Side-chain swaps in a minibinder against stage V sporulation protein K

The site on Lysinibacillus stage V sporulation protein K poses a problem of mixed chemistry. Its strands are largely hydrophobic, while its loops mingle aromatic rings with acids and lysines, so a binder must cover greasy surface without stranding polar groups. All structures and binding outcomes here are computed, not measured.

Target sequence, possibly a single domain: MTHNYEEKELFYPHGIVMYRGGVKKNVSSYDIYDGMGTIFDQEGELLFEVEFVNHMKQGNGIMYLKGQIIYQGEFIQNKKQGNGILYKDGTTVLFSMKATCFV

Starting binder: SDEELEAFYASQLKPLKALLKKGKKSGVSGKETVKRFLASPDVQKAIRAEARRASGGDEEEAIAEWADIFSQLRYRAFDVAAKLQ

Structure prediction before any mutation:
Amino acid sequence: MTHNYEEKELFYPHGIVMYRGGVKKNVSSYDIYDGMGTIFDQEGELLFEVEFVNHMKQGNGIMYLKGQIIYQGEFIQNKKQGNGILYKDGTTVLFSMKATCFV
Amino acid sequence: SDEELEAFYASQLKPLKALLKKGKKSGVSGKETVKRFLASPDVQKAIRAEARRASGGDEEEAIAEWADIFSQLRYRAFDVAAKLQ
């Protein structure tokens, strides 16, 4: 259920973008991550491209570090969980995941 | 762990409640109080320490943990401010 949905950029206190994507507002008018969103680290580097539901990573996404994909697959309540591919050492290392043990 | 992260959030939100009450009496909005709280050196230092703990000292994982912890704390801080208004 959407409530005052829009696309926004949100910033860290030091002025670097922290989030770009869908938000909705609750009755208290603060932004809640919802829909497709992108998260950046403190230096402005890409960390996540992922689906959000009520401020939780929930659905499919990609996690990056130092410009490299380290995980692509499902997130459940912010955690790498379900089906996905874990990458190692800047190369493709395929581990099919169905639980939380490797993610 | 989830339990340790919840304890961290609670520990940071407790002094925030006092700051919100003080700010209300001084005419400072809840949103502004939250912004100052999140920007404060003490809170920033606490987030860095918790991110290193949560990542087991792995510097690259700590970067991602920091972003997640900051975002979650920001979300909860605004929620606390809204409930006290």

The 85-residue binder meets the site mainly through its fourth helix, which carries every swapped position unless otherwise stated. Each mutant is built on and compared with the reference, the best design so far.

(1) With E60L and R74H, the binder is predicted to underperform the reference, which stands. Binder Leu60 still lies against target Lys66 but cannot form glutamate's salt bridge, while His74, like arginine, rests on target Met18. The binder also loses hydrogen bonds to target Tyr30 and Tyr33. Neither swap can be blamed individually.

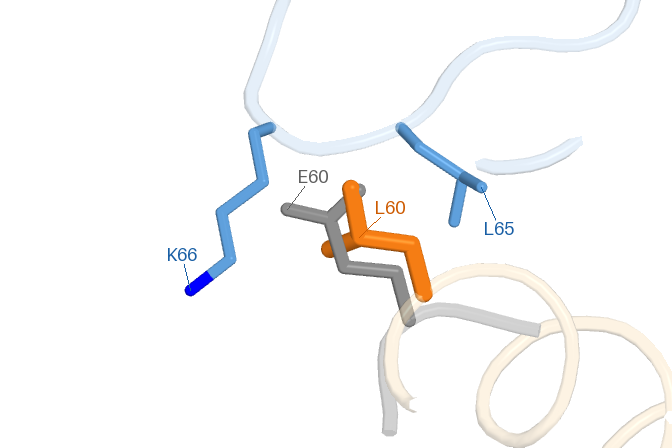
E60L beside target Leu65 and Lys66, with the old side chain gray, the new one orange and target residues blue. These views use one predicted model apiece and draw its polar contacts as dashes; the discussion ignores those that don't recur across predictions.

(2) The A64G, D68E mutant shows far poorer predicted binding and is dropped. Binder position 64 only grazes target Leu47 before and after, and Glu68 preserves the salt bridge to target Lys57. Farther along the helix, binder residues 75 and 79 release target Tyr30, a loss the modest local changes do not explain.

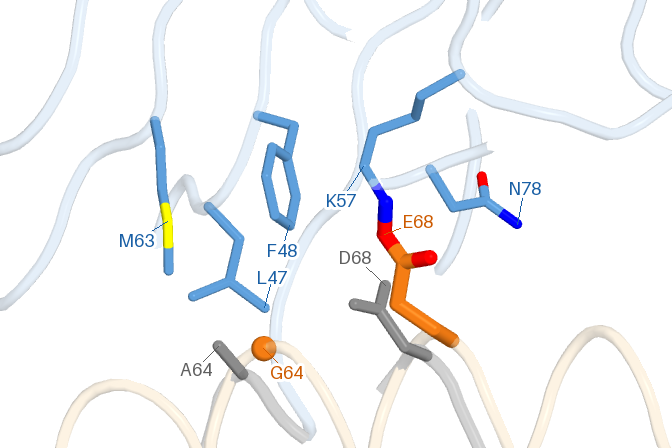
D68E and A64G with target Leu47, Phe48, Lys57 and Met63.

(3) The E60L, W66F, Q72M, D79E mutant should, by prediction, bind more tightly, and it becomes the reference. Binder Leu60 gives up the salt bridge to target Lys66, and the smaller Phe66 keeps target Gln42 but leaves Tyr12. Binder Met72 remains marginal near target His55, and Glu79 leans on target Tyr30 without aspartate's hydrogen bond. The contacts do not account for the gain, but the bridge at position 60 appears dispensable.

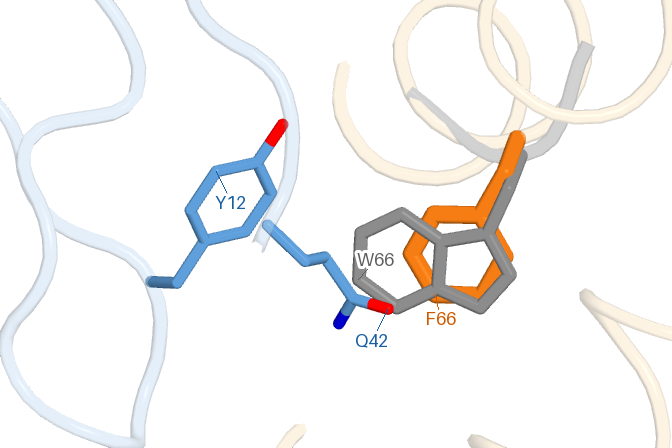
W66F beside target Tyr12 and Gln42.

(4) For D2E, L60I, M72E and Y75F, the prediction is looser binding, so none is kept. In the binder's first helix, Glu2 loses aspartate's salt bridge to target Lys79, and binder Ile60 shifts from target Lys66 to Leu65. Binder Glu72 scarcely reaches target His55, while Phe75 retains tyrosine's contacts with target Tyr30, Ile32 and His55. The broken bridge may contribute, though it is not tested alone.

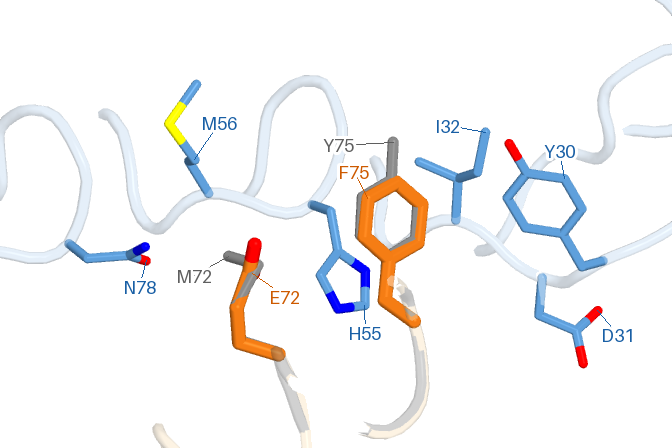
Y75F and M72E with target Tyr30, Ile32, His55 and Met56.

(5) Modeling suggests that, upon F66Y and Y75L, the binder gains affinity, making this mutant the reference. Binder Tyr66 recovers target Tyr12 and hydrogen-bonds to Gln42, plausibly because a hydroxyl-bearing ring suits an aromatic and an amide neighbor. Binder Leu75 keeps target Tyr30 and His55 but leaves Ile32, and binder Ile63 picks up target Leu47. The credit belongs to the pair.

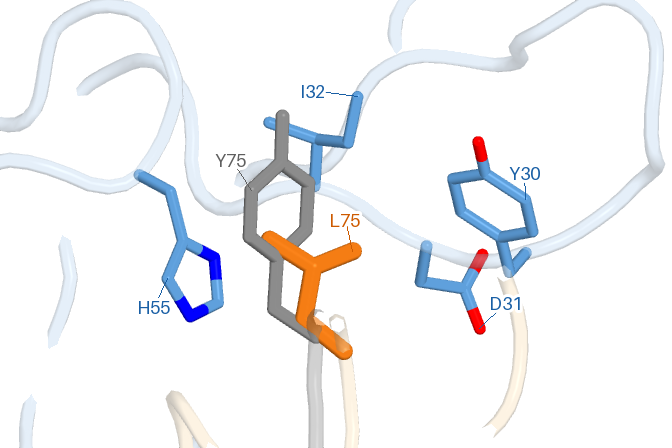
Y75L among target Tyr30, Asp31, Ile32 and His55.

(6) If the binder acquires Q44R and A67I, the complex is expected to be less stable, and the reference stands. In the third helix, binder position 44 goes from brushing target Pro13 to having no lasting partner. Binder Ile67 presses on target Asp41 and Leu47, which alanine did not, but binder Ile63 loses Asp41 and Tyr66 loses target Tyr12. The added bulk may displace its neighbors, and a new salt bridge from binder Glu61 to target Lys80 does not compensate.

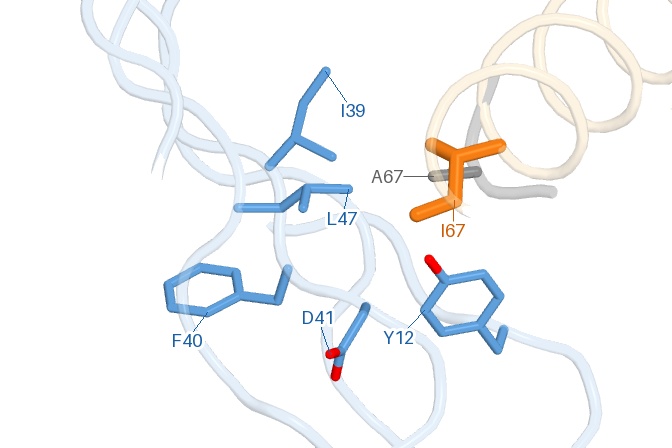
A67I among target Tyr12, Ile39, Phe40, Asp41 and Leu47.

(7) With I63K and M72D, the binder is predicted to perform like the reference, which is retained. Binder Lys63 exchanges isoleucine's packing on target Asp41 and Leu47 for salt bridges to Asp41 and Glu43. Binder position 72 stays peripheral to target His55. The patch facing position 63, partly greasy and partly acidic, seems to accept either chemistry.

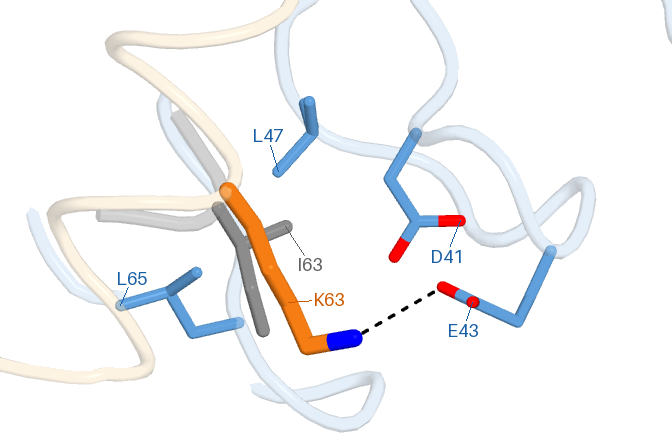
I63K near target Asp41, Glu43 and Leu47.

(8) The D68E, M72L mutant shows essentially unchanged computed binding and is not adopted. Binder Glu68 holds the salt bridge to target Lys57 and also reaches Asn78, while Leu72, like methionine, only skims target His55. Either acid can apparently serve at position 68, so D68E alone is an unconvincing explanation for mutant 2.

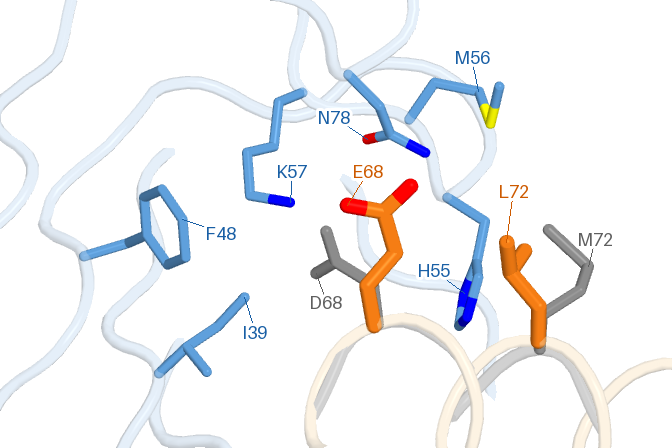
D68E and M72L with target His55, Met56, Lys57 and Asn78.

(9) The S71G, A82L mutant is expected to bind more tightly and becomes the reference. Binder Ser71 rested on target Tyr33, whereas Gly71 makes a backbone hydrogen bond to target His55. Binder Leu82 covers target Ser28, Ser29 and Tyr30, where alanine only grazed Ser28. Binder Arg74 gains target Leu10 and Asp31, and Leu75 gains target Ile32. Removing a side chain may let the helix settle closer, although the two swaps are not separated.

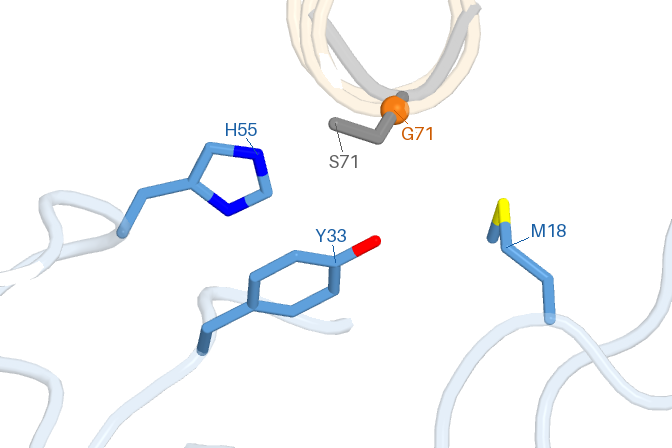
S71G near target Met18, Tyr33 and His55.

(10) For D68F and R74M, the prediction is much looser binding, and both are discarded. They remove the binder's salt bridges from Asp68 to target Lys57 and from Arg74 to target Asp31. No reliable placement emerges, so new contacts cannot be described. Offering hydrophobic groups to two charged partners is a plausible cause.

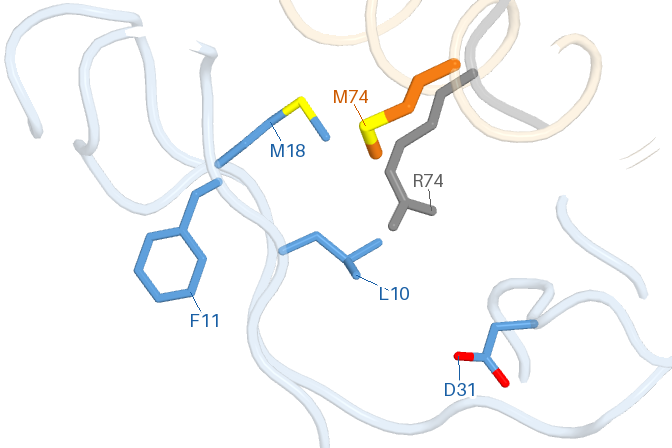
R74M with target Leu10, Phe11, Met18 and Asp31.

(11) Modeling suggests that, upon G71S, L75Y, E79D and L82A, the binder loses much of its affinity, so the reference stands. All four restore starting residues. Binder Ser71 hydrogen-bonds to target Tyr33 and His55, and Tyr75 adds target Tyr30 but lacks Leu75's backbone bond to target Ser29. Binder Asp79 and Ala82 largely withdraw from the target's Ser28 to Tyr30 loop, and Arg74 loses target Leu10 and Asp31. This end of the helix seems to fit as a unit.

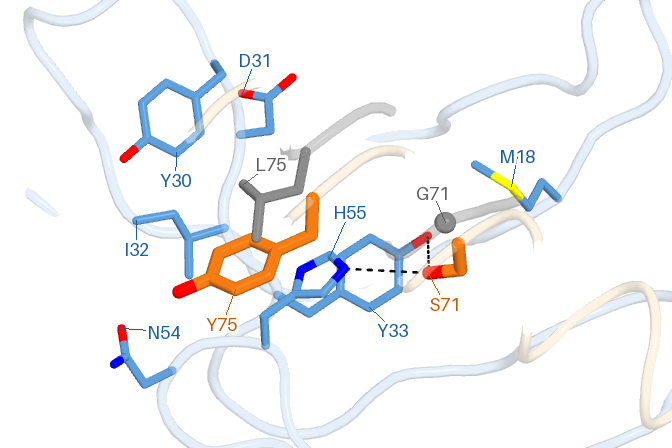
L75Y and G71S with target Tyr30, Ile32, Tyr33 and His55.

(12) If the binder acquires L75R and L82S, the complex is expected to be about as stable as before, leaving the reference in place. Binder Arg75 loses the backbone bond to target Ser29 but lies along Tyr30, Ile32 and His55, its long stem presumably standing in for leucine. Binder Ser82 hardly reaches the target loop that leucine covered. That coverage is therefore not essential, at least alongside Arg75.

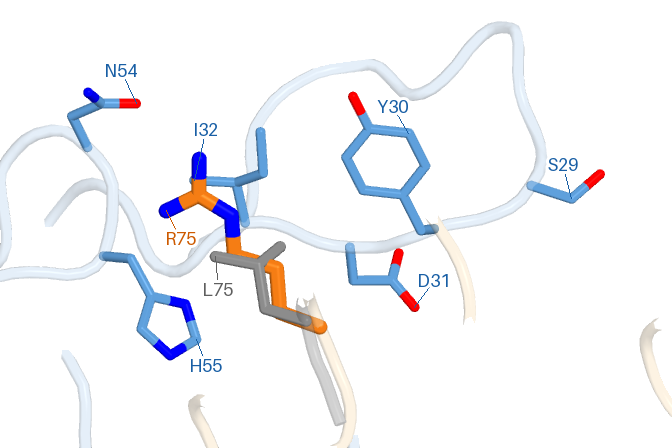
L75R among target Ser29, Tyr30, Ile32 and His55.

(13) With F70L and L82M, the binder is predicted to underperform the reference, and neither swap is kept. Binder Leu70 retains target Tyr12 and Met18 but loses Pro13, and of leucine's three target partners Met82 keeps only Tyr30. Binder Ala39 also leaves target Pro13, and Arg74's bridge to target Asp31 breaks. Since position 82 has tolerated serine, the missing ring at position 70 is the likelier cause.

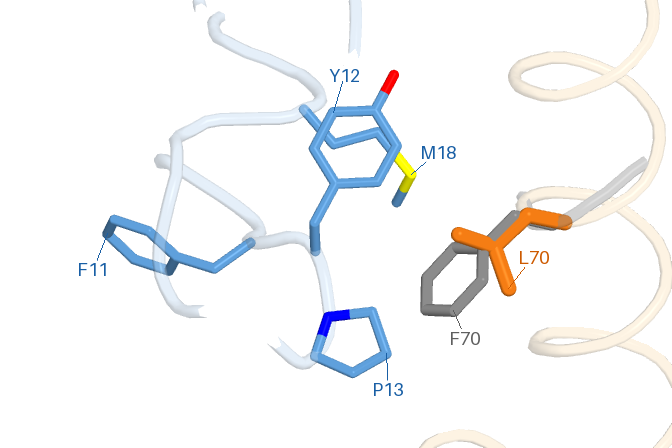
F70L beside target Phe11, Tyr12, Pro13 and Met18.

(14) The A39Q, L75M mutant shows about the same predicted binding and is not carried forward. In the second helix, binder Gln39 sits on target Pro13 as alanine did. Binder Met75 preserves leucine's contacts with target Ile32 and His55 and its backbone bond to Ser29, while taking over packing on Ser29 from binder Glu79. A flexible hydrophobic chain appears an adequate substitute.

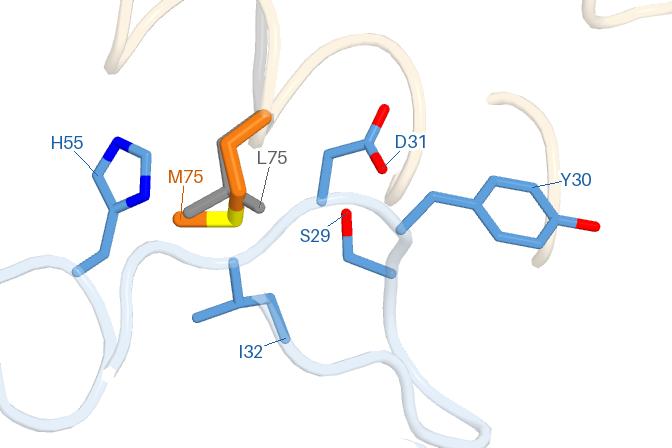
L75M among target Ser29, Tyr30, Ile32 and His55.

(15) The L38F, Q44L mutant should, by prediction, bind less tightly, and it is set aside. Binder position 38, in the second helix, only brushes target Pro13 with either residue. In the third helix, binder Leu44 cannot make the hydrogen bond to target His14 that Gln44 forms in this reference. Binder Ala39 also slips off target Pro13, suggesting a loosened hold on this loop.

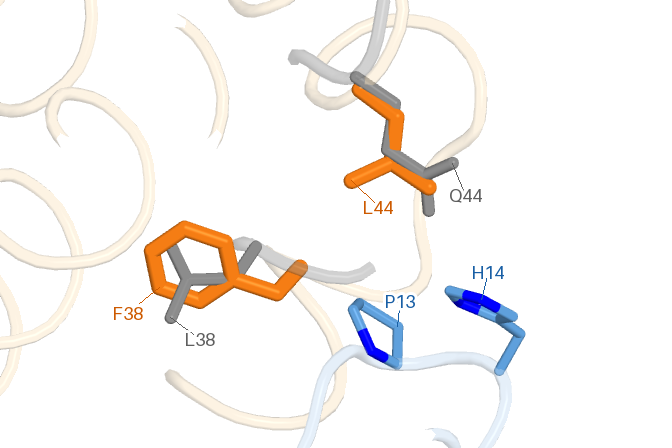
Q44L and L38F beside target Pro13 and His14.

(16) For L60W and D68Y, the prediction is far looser binding, so the reference stands. The swaps replace binder Leu60, which lay against target Lys66, and Asp68, which paired with target Lys57. The modeled complex is too uncertain to assign contacts. As in mutant 10, an aromatic ring replaces the acid at position 68, implicating that change without isolating it.

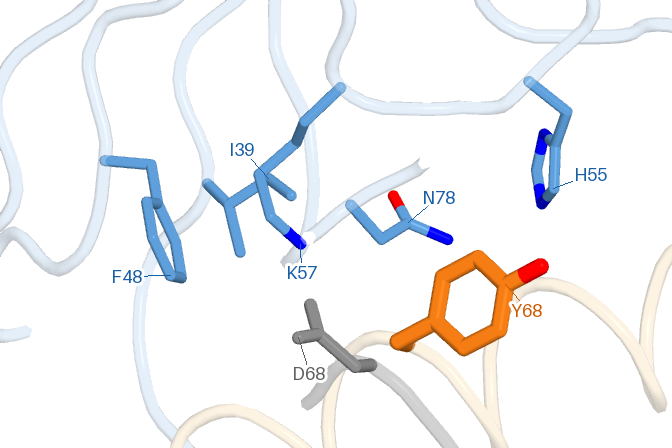
D68Y with target Ile39, Phe48, His55 and Lys57.

(17) Modeling suggests that, upon F70P and E79F, the binder loses affinity sharply, and both swaps are dropped. Binder Phe70 covered target Tyr12, Pro13 and Met18, and Glu79 lay on target Ser29, but the mutant finds no dependable docking position. Proline removes the aromatic ring and lacks the amide hydrogen that a helix needs, so it may distort the main binding surface.

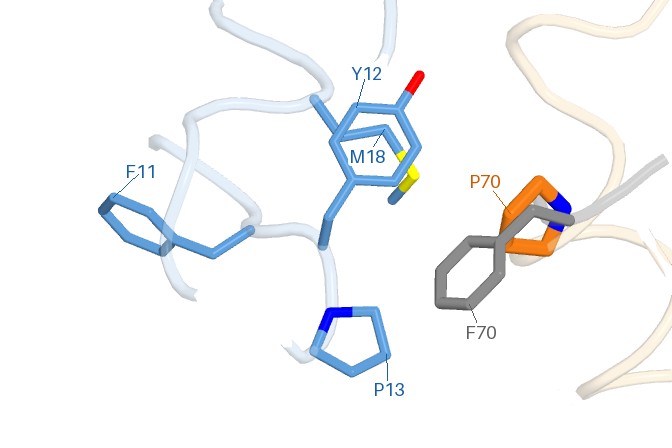
F70P with target Phe11, Tyr12, Pro13 and Met18.

(18) If the binder acquires L60I and A64G, the complex is expected to be about as stable as before, and the reference is retained. Binder Ile60 moves from target Lys66 to Leu65, and Gly64 gives up most of alanine's contact with target Phe48. Binder Glu79 gains a hydrogen bond to target Ser29, perhaps offsetting this. Both swaps appeared in earlier losing mutants, a caution against blaming one member of a group.

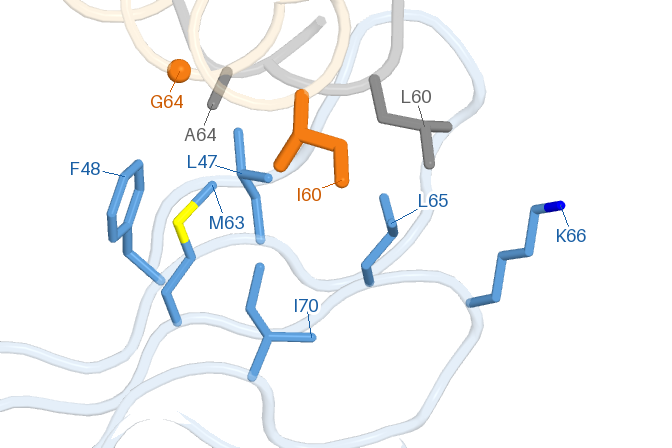
L60I and A64G with target Leu47, Phe48, Leu65 and Lys66.

The best design overall is mutant 9, carrying E60L, W66Y, S71G, Q72M, Y75L, D79E and A82L. Its interface is modeled with confidence, and it is predicted to bind far better than the starting binder.

Final binder: SDEELEAFYASQLKPLKALLKKGKKSGVSGKETVKRFLASPDVQKAIRAEARRASGGDELEAIAEYADIFGMLRLRAFEVALKLQ

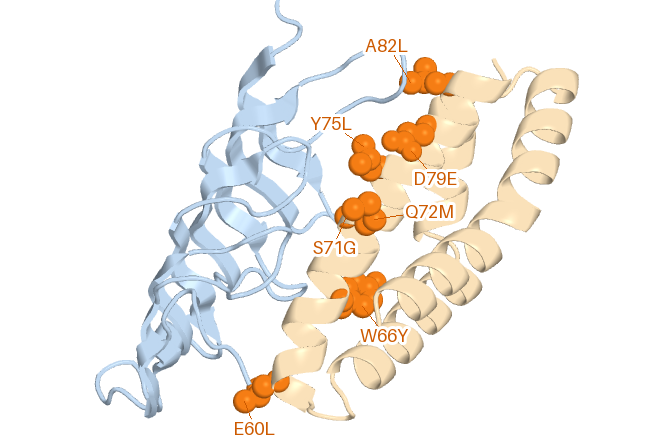
The whole final complex, with the target pale blue, the binder pale orange and side chains that differ from the start as orange spheres.

The predictions favor an intact fourth helix with aromatic residues at its center: binder Phe70 over target Tyr12, Pro13 and Met18, and binder Tyr66 against target Tyr12 and Gln42. They favor an acid at binder position 68 for target Lys57, arginine at 74 for target Asp31, and glycine at 71 beside target His55. Binder position 75 suits a long, nonaromatic chain over target Ile32 and His55, while Phe78, Glu79 and Leu82 cover the target's Ser28 to Tyr30 loop. At the edges, binder Asp2 and Gln44 are worth keeping for target Lys79 and His14, whereas binder positions 60, 63, 72 and 82 allow some variety. Although inferred from combined swaps, the changes to avoid are aromatic residues at 68, leucine or proline at 70, loss of arginine at 74 and added bulk at 67.